Tuning a minibinder against a signal recognition particle receptor subunit

The surface covered by this binder ran across several strands of the target, the helices beside them and a long stretch of loop, mixing hydrophobic side chains with charged ones. The target was signal recognition particle receptor subunit beta, a GTPase from Desulfurobacteriaceae, possibly just one domain of it.

Target sequence: MKKVIVCGPYNAGKTSFIKNVNPEEFVGTEENEIDIESLEALPTTTTVGVEINSVKIKGKEIVFIGLPGQEKFDFIWETVGSKFDGILFLVPSTATLRDASLYIDFFSQFESFKIAFKRLLVTYPEKLTSSKKETFSLLGVPIKVIDPTQQEEVKKFLEELSGEI

Starting binder, 78 residues in three helices: EEEDEEARELLRRFLVAIAQLLAAYRKLGKKDFLEIIEERIDNFEEVLRRRGFTPRRYKEVIREIREEVRELRRRARR

Here is the predicted structure of the unmutated complex.
């Protein structure tokens, strides 16, 4: 089974992307408290956890693990997101270069990053300018422009991913 | 102390992620999720060690989660 990390800022479309991988099997952030007596009640906010989905393509099973986007969750990025066969950086087309590079710089420190499949997925394609696209290409991760709310676009990307991973 | 409070918050956030991975296992039944969970727990302990931080309270919590995962793996091999 191949593990693919999905990361990026809160508003990048991660939830839409992961849902559209396999809508019937999506596991969101509304899930359970840990049944462990020594801890206080866990946070109930919908954005503090991970999102999970899986799909089987051409005999390969691929698990997608979406990380929370806020920088205060960098501990989760490291503990849950540092070992992977692939990583997808979702950024909105309106993001600054600094905001986009934050995630690439953070994950580039891990051994998995050296050999993993990597893509910068630029979302909100209707707002993307040629100048901005060129700016994002300086980040050193291959770019794909995608609308993650369109299941057809996500499925087409999954075919590409399955051939590369 | 202040350092203990930071460690509890970090542990709490990690445990939410583990609970969601366990929920994915229970919903989807894919045995590989249990291996993923064990790898993430090992990585968590290593990260804490590198940061020089090992609060007494949470090590029992981690042990309980490992035992739950081990039991699930034993049942999955039936």
């Amino acid at each position: 089974m191949k593990k693919v990390i999905v990361c990026g800022p809160y508003n990048a479309g991660k939830t839409s992307f992961i849902k559209n991988v396999n809508p019937e099997e999506f596991v969101g952030t509304e899930e359970n408290e840990i049944d462990i007596e020594s801890l206080e009640a866990l946070p109930t906010t919908t954005t503090v956890g991970v999102e999970i989905n899986s799909v089987k393509i051409k005999g390969k099973e691929i698990v997608f693990i979406g990380l929370p986007g806020q920088e205060k969750f960098d501990f989760i990025w490291e503990t849950v997101g540092s070992k992977f066969d692939g990583i997808l950086f979702l950024v909105p087309s309106t993001a600054t270069l600094r905001d986009a590079s934050l995630y690439i710089d953070f994950f580039s420190q891990f051994e998995s990053f050296k050999i993993a499949f990597k893509r910068l997925l630029v979302t909100y394609p209707e707002k993307l300018t040629s100048s901005k696209k060129e700016t994002f290409s300086l980040l050193g991760v291959p770019i794909k422009v995608i609308d993650p709310t369109q299941q057809e676009e996500v499925k087409k990307f999954l075919e590409e991913l399955s051939g590369e991973i | 102390e202040e350092e203990d409070e930071e460690a509890r918050e970090l542990l709490r956030r990690f445990l939410v992620a583990i609970a969601q991975l366990l929920a994915a296992y229970r919903k989807l039944g894919k045995k590989d999720f249990l291996e993923i969970i064990e790898e993430r727990i090992d990585n968590f302990e290593e990260v804490l060690r590198r940061r020089g931080f090992t609060p007494r309270r949470y090590k029992e919590v981690i042990r309980e989660i490992r035992e739950e995962v081990r039991e699930l793996r034993r049942r999955a091999r039936r």

Every structure and binding outcome here was predicted, and none was measured. Each variant was compared with the parent sequence, meaning the best design up to that point.

The first variant paired F14L in helix 1 with R51K in helix 2. The starting binder had no reliable placement on the target, so neither old residue had known contacts. The sequence containing both edits was predicted to bind more loosely and was dropped. It had no reliable placement either, leaving the result unexplained.

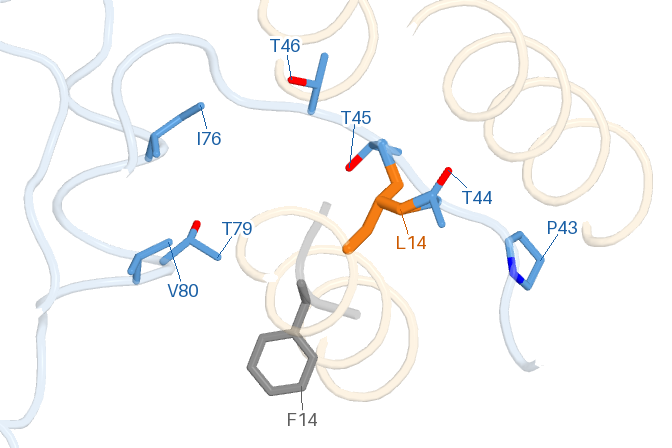
F14L near target I76, T79 and V80, with the old side chain gray, the new one orange and target residues blue. Each close-up shows one of several predicted models, with close polar atoms joined by dashes; the discussion ignores those that don't recur across predictions.

L28M changed a helix 1 leucine whose contacts were likewise unknown. The computed binding call was a gain, and this became the parent sequence. The binder now docked convincingly, with M28 against target E25 and N53. Flexible methionine may fit that polar edge better than branched leucine.

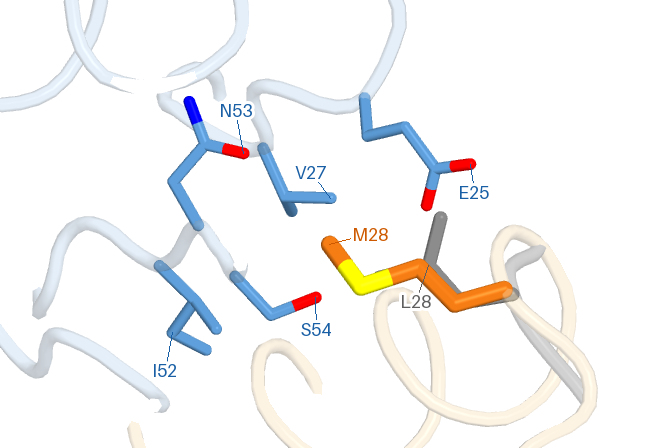
L28M with target E25, I52 and N53.

E64M replaced a helix 3 glutamate that had no consistent contact with the target. Predicted affinity fell sharply, and the docking became uncertain. The contacts offered no explanation.

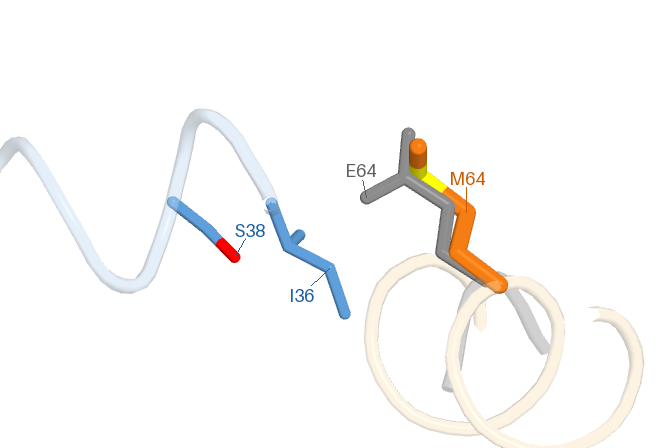
E64M, overlaid on the parent's pose, with target I36 and S38.

N43E altered a helix 2 asparagine that hydrogen-bonded to target S82 and the backbone of target E78 and T79. If tested, it should come out far behind the parent sequence. No dependable pose remained. Glutamate cannot donate hydrogen bonds to backbone carbonyls as asparagine can, and its charge may also have repelled target E78.

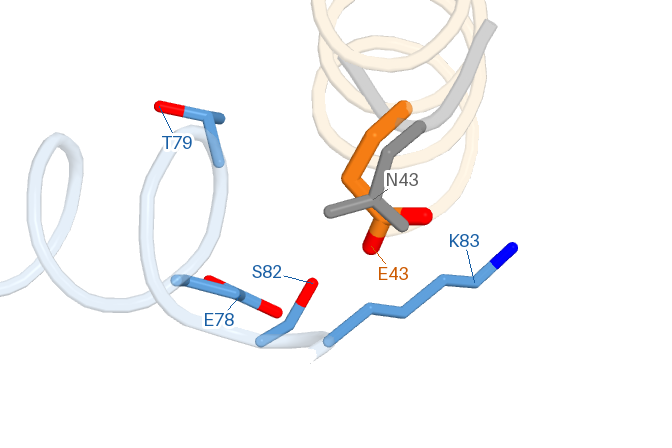
N43E with target E78, T79, S82 and K83.

R50F swapped out a helix 2 arginine that formed a salt bridge with target E78. Versus the parent sequence, this variant was probably a much weaker binder, and it lacked a clear pose. An aromatic ring presumably could not replace the charge pairing.

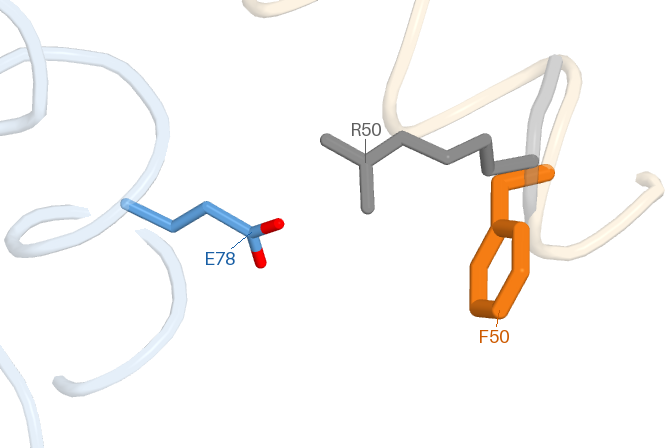
R50F, overlaid on the parent's pose, with target E78.

L10N changed a helix 1 leucine resting on target F75. The sequence containing it was predicted to bind more tightly and became the parent. N10 still touched that ring, while binder L48 now reached it too and binder N43 met target K83. The smaller side chain may have let helix 2 settle closer.

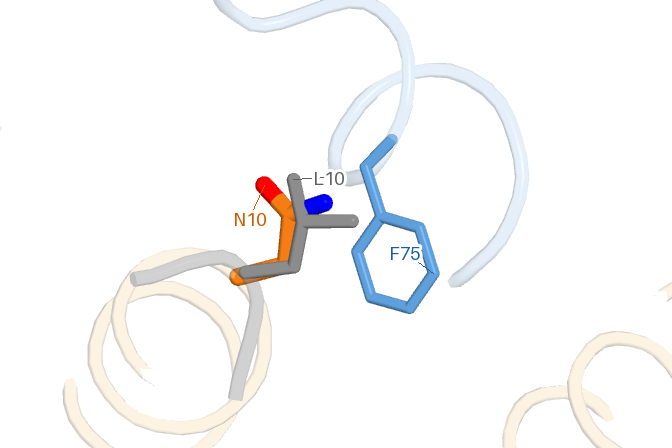
L10N with target F75.

L15T and L21E came together in helix 1, where L15 lay against target L39 and L21 against target I52. The computed call was a large loss. Both new residues kept those partners, and binder K30 gained a salt bridge to target E25, but binder F14 lost target V80, and binder R40 and N43 lost contacts with target K83. Polar groups probably suited these hydrophobic partners poorly, though the blame could not be divided.

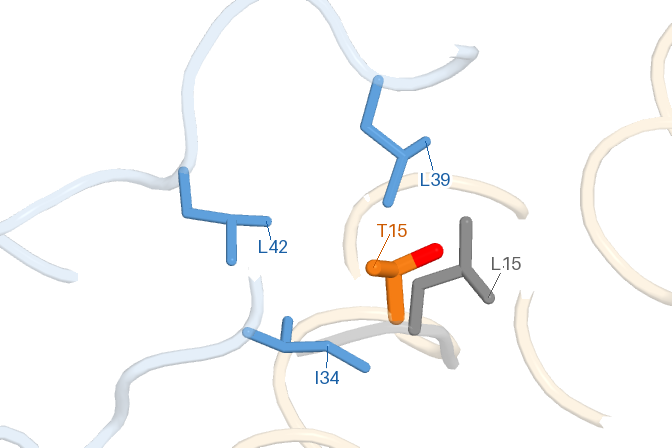
L15T with target I34, L39 and L42.

Q20T shortened a helix 1 glutamine that hydrogen-bonded to the backbone of target G28 and V50 and leaned on target N32, G49 and V50. Predicted affinity was essentially unchanged, so the parent stayed. T20 kept only the packing against target V50, suggesting that the hydrogen bonds added little net strength.

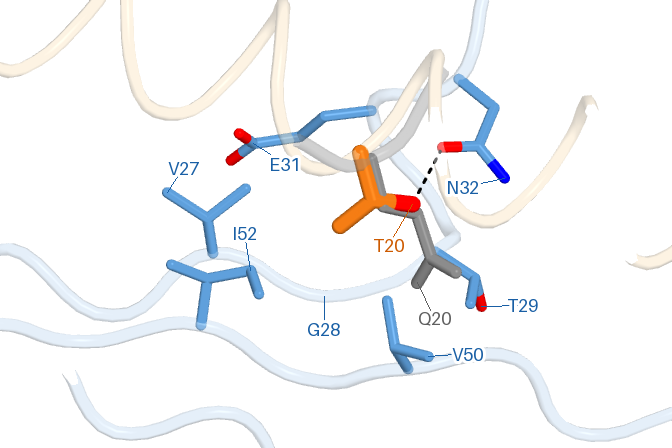
Q20T with target G28, N32 and V50.

K30S edited the loop after helix 1, where the lysine touched target M1, hydrogen-bonded to target S54 and formed a salt bridge with target E61. In a test, it would be expected to trail the parent sequence badly. The binder no longer had a trustworthy position, plausibly because serine had neither the reach nor the charge to hold this corner.

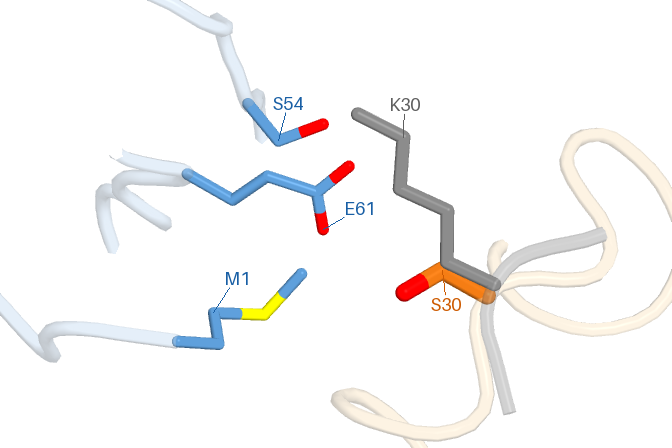
K30S, overlaid on the parent's pose, with target M1, S54 and E61.

R8L and A19G were both in helix 1, where R8 grazed target L42 and A19 sat against target I34. This variant was probably a stronger binder than the parent sequence, and both edits were carried forward. L8 still only brushed target L42, but G19 made a backbone-to-backbone hydrogen bond with target E33. Binder V16 gained a backbone hydrogen bond to target N32, and binder A23 and R26 met target E31 and E33, respectively. Binder K27 lost its bond to target E24, while binder D32 no longer crowded the like-charged target E61. Removing a methyl group may have let the target loop lie closer, but neither edit was tried alone.

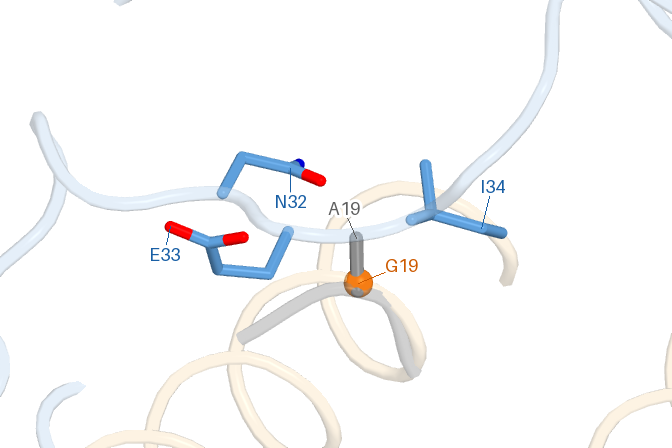
A19G with target N32, E33 and I34.

R51Q neutralized a helix 2 arginine that lay on target F75 and paired with target E78. The sequence containing it was predicted to bind about as tightly as before and was not kept. Q51 only skimmed the ring, and the links from binder K27 to target E31 and binder N43 to target K83 disappeared. Binder R50 may have been partner enough for target E78.

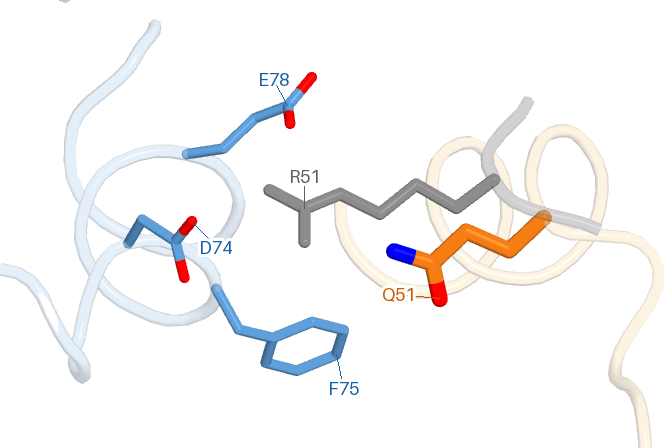
R51Q with target D74, F75 and E78.

R40V replaced a helix 2 arginine that both packed against target V80 and K83 and hydrogen-bonded to their backbone. The computed call was no real change, and the parent stood. V40 still touched target V80. New contacts, including binder F33 with target M1 and binder E39 with target K83, may have offset losses such as binder F14 with target V80 and binder I36 with target K3.

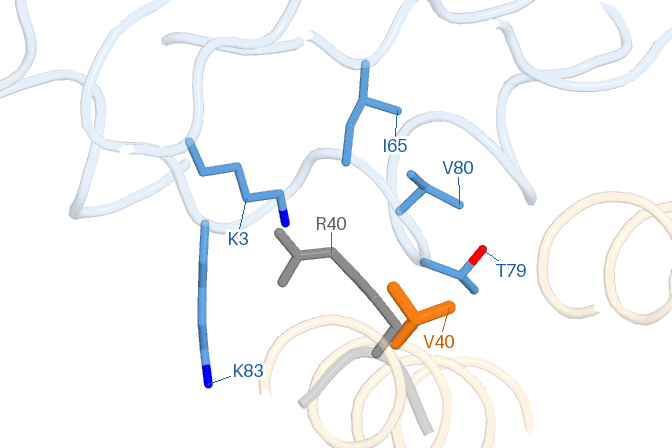
R40V with target K3, V80 and K83.

M28E and E39Y changed the methionine beside target E25 and N53 and a helix 2 glutamate salt-bridged to target K3. Predicted affinity dropped steeply, and no credible pose survived. One edit put an acid beside an acid and the other removed a charge pair, so either or both could have been responsible.

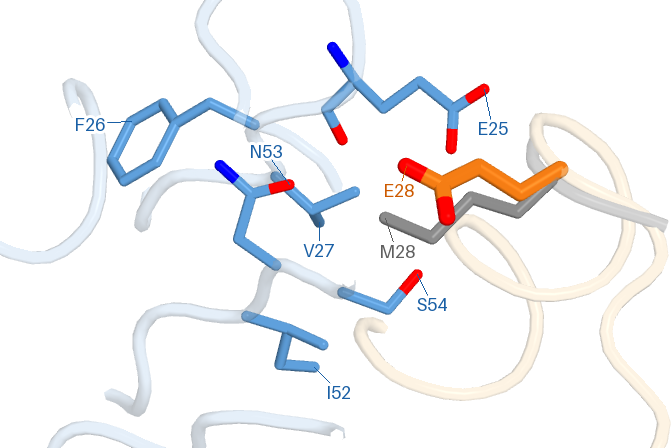
M28E, overlaid on the parent's pose, with target E25 and N53.

L11E and R13M were in helix 1, where L11 had no lasting target contact and R13 lay against target F73 and I76. If tested, the pair should come out ahead, and it became the parent sequence. E11 stayed clear of the target and M13 kept the arginine's partners. Salt bridges appeared from binder R12 to target E40 and binder R51 to target D74, and binder L15 met target I36. Methionine likely suited the hydrophobic patch better than a charge, although the two edits shared the credit.

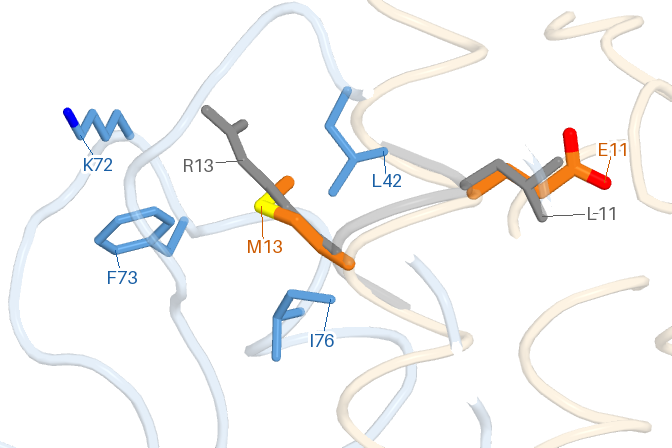
R13M and L11E with target L42, F73 and I76.

L21Y enlarged the helix 1 leucine packed against target I52. Versus the parent sequence, it was probably the weaker binder and was set aside. Y21 reached target I65 and V80 as well, but may have been too bulky or brought its hydroxyl into a greasy spot. As with L21E, a polar group here accompanied a predicted loss.

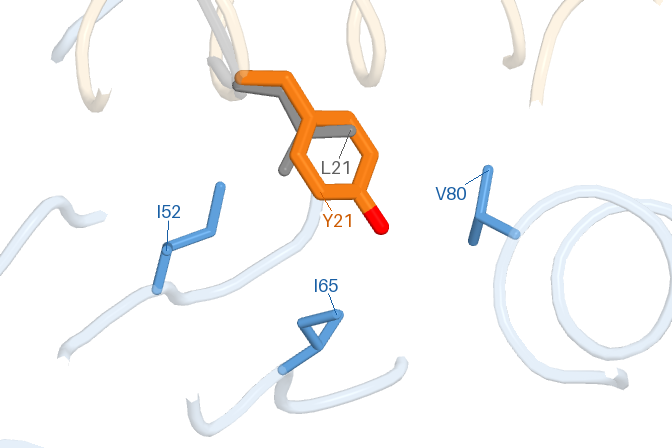
L21Y with target I52, I65 and V80.

F53L trimmed a phenylalanine in the loop after helix 2 that touched target F75. The sequence containing it was predicted to bind with much the same tightness, so the parent remained. L53 made no regular target contact, and binder V16 lost target I36. The ring was perhaps dispensable because other binder residues also covered target F75.

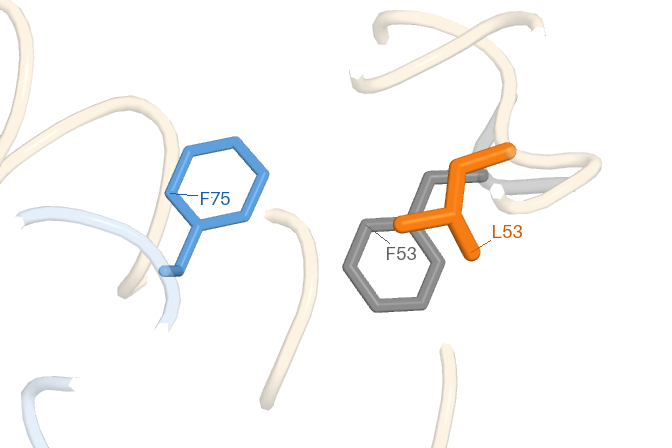
F53L with target F75.

The best design overall carried R8L, L10N, L11E, R13M, A19G and L28M. It was predicted to bind far better than the start, with a confidently modelled interface.

Final binder: EEEDEEALENERMFLVAIGQLLAAYRKMGKKDFLEIIEERIDNFEEVLRRRGFTPRRYKEVIREIREEVRELRRRARR

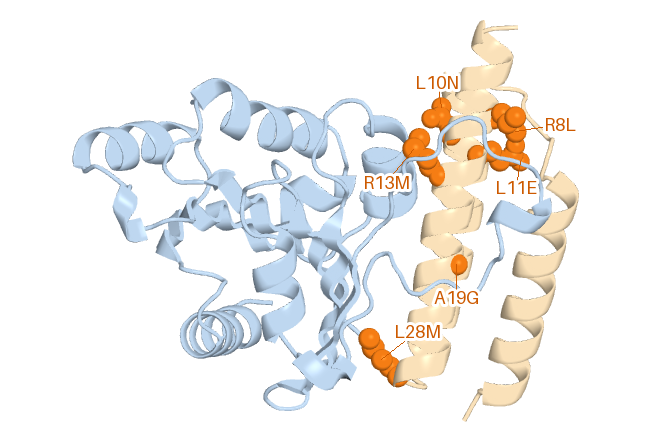
The final complex, with the target pale blue, the binder pale orange and side chains that differ from the start as orange spheres.

For this target, the predictions favor hydrophobic side chains along helix 1: binder M13 on target F73 and I76, F14 on target T79 and V80, L15 on target I36, L21 on target I52 and M28 beside target E25 and N53. They also favor a small polar residue at binder position 10 and, tentatively, glycine at 19 against the target loop. The polar anchors to keep are binder K30 for target E61, R50 for target E78 and the N43 amide for the target backbone, with E39 facing target K3 a less certain addition. Binder positions 20, 40, 51 and 53 tolerated the smaller residues tried.

The predictions argue against an acid at binder position 43, tyrosine at 21, stripping the charge from 30 or 50, and methionine in place of E64. On the evidence of paired edits only, they also discourage threonine at binder position 15 and acids at 21 or 28.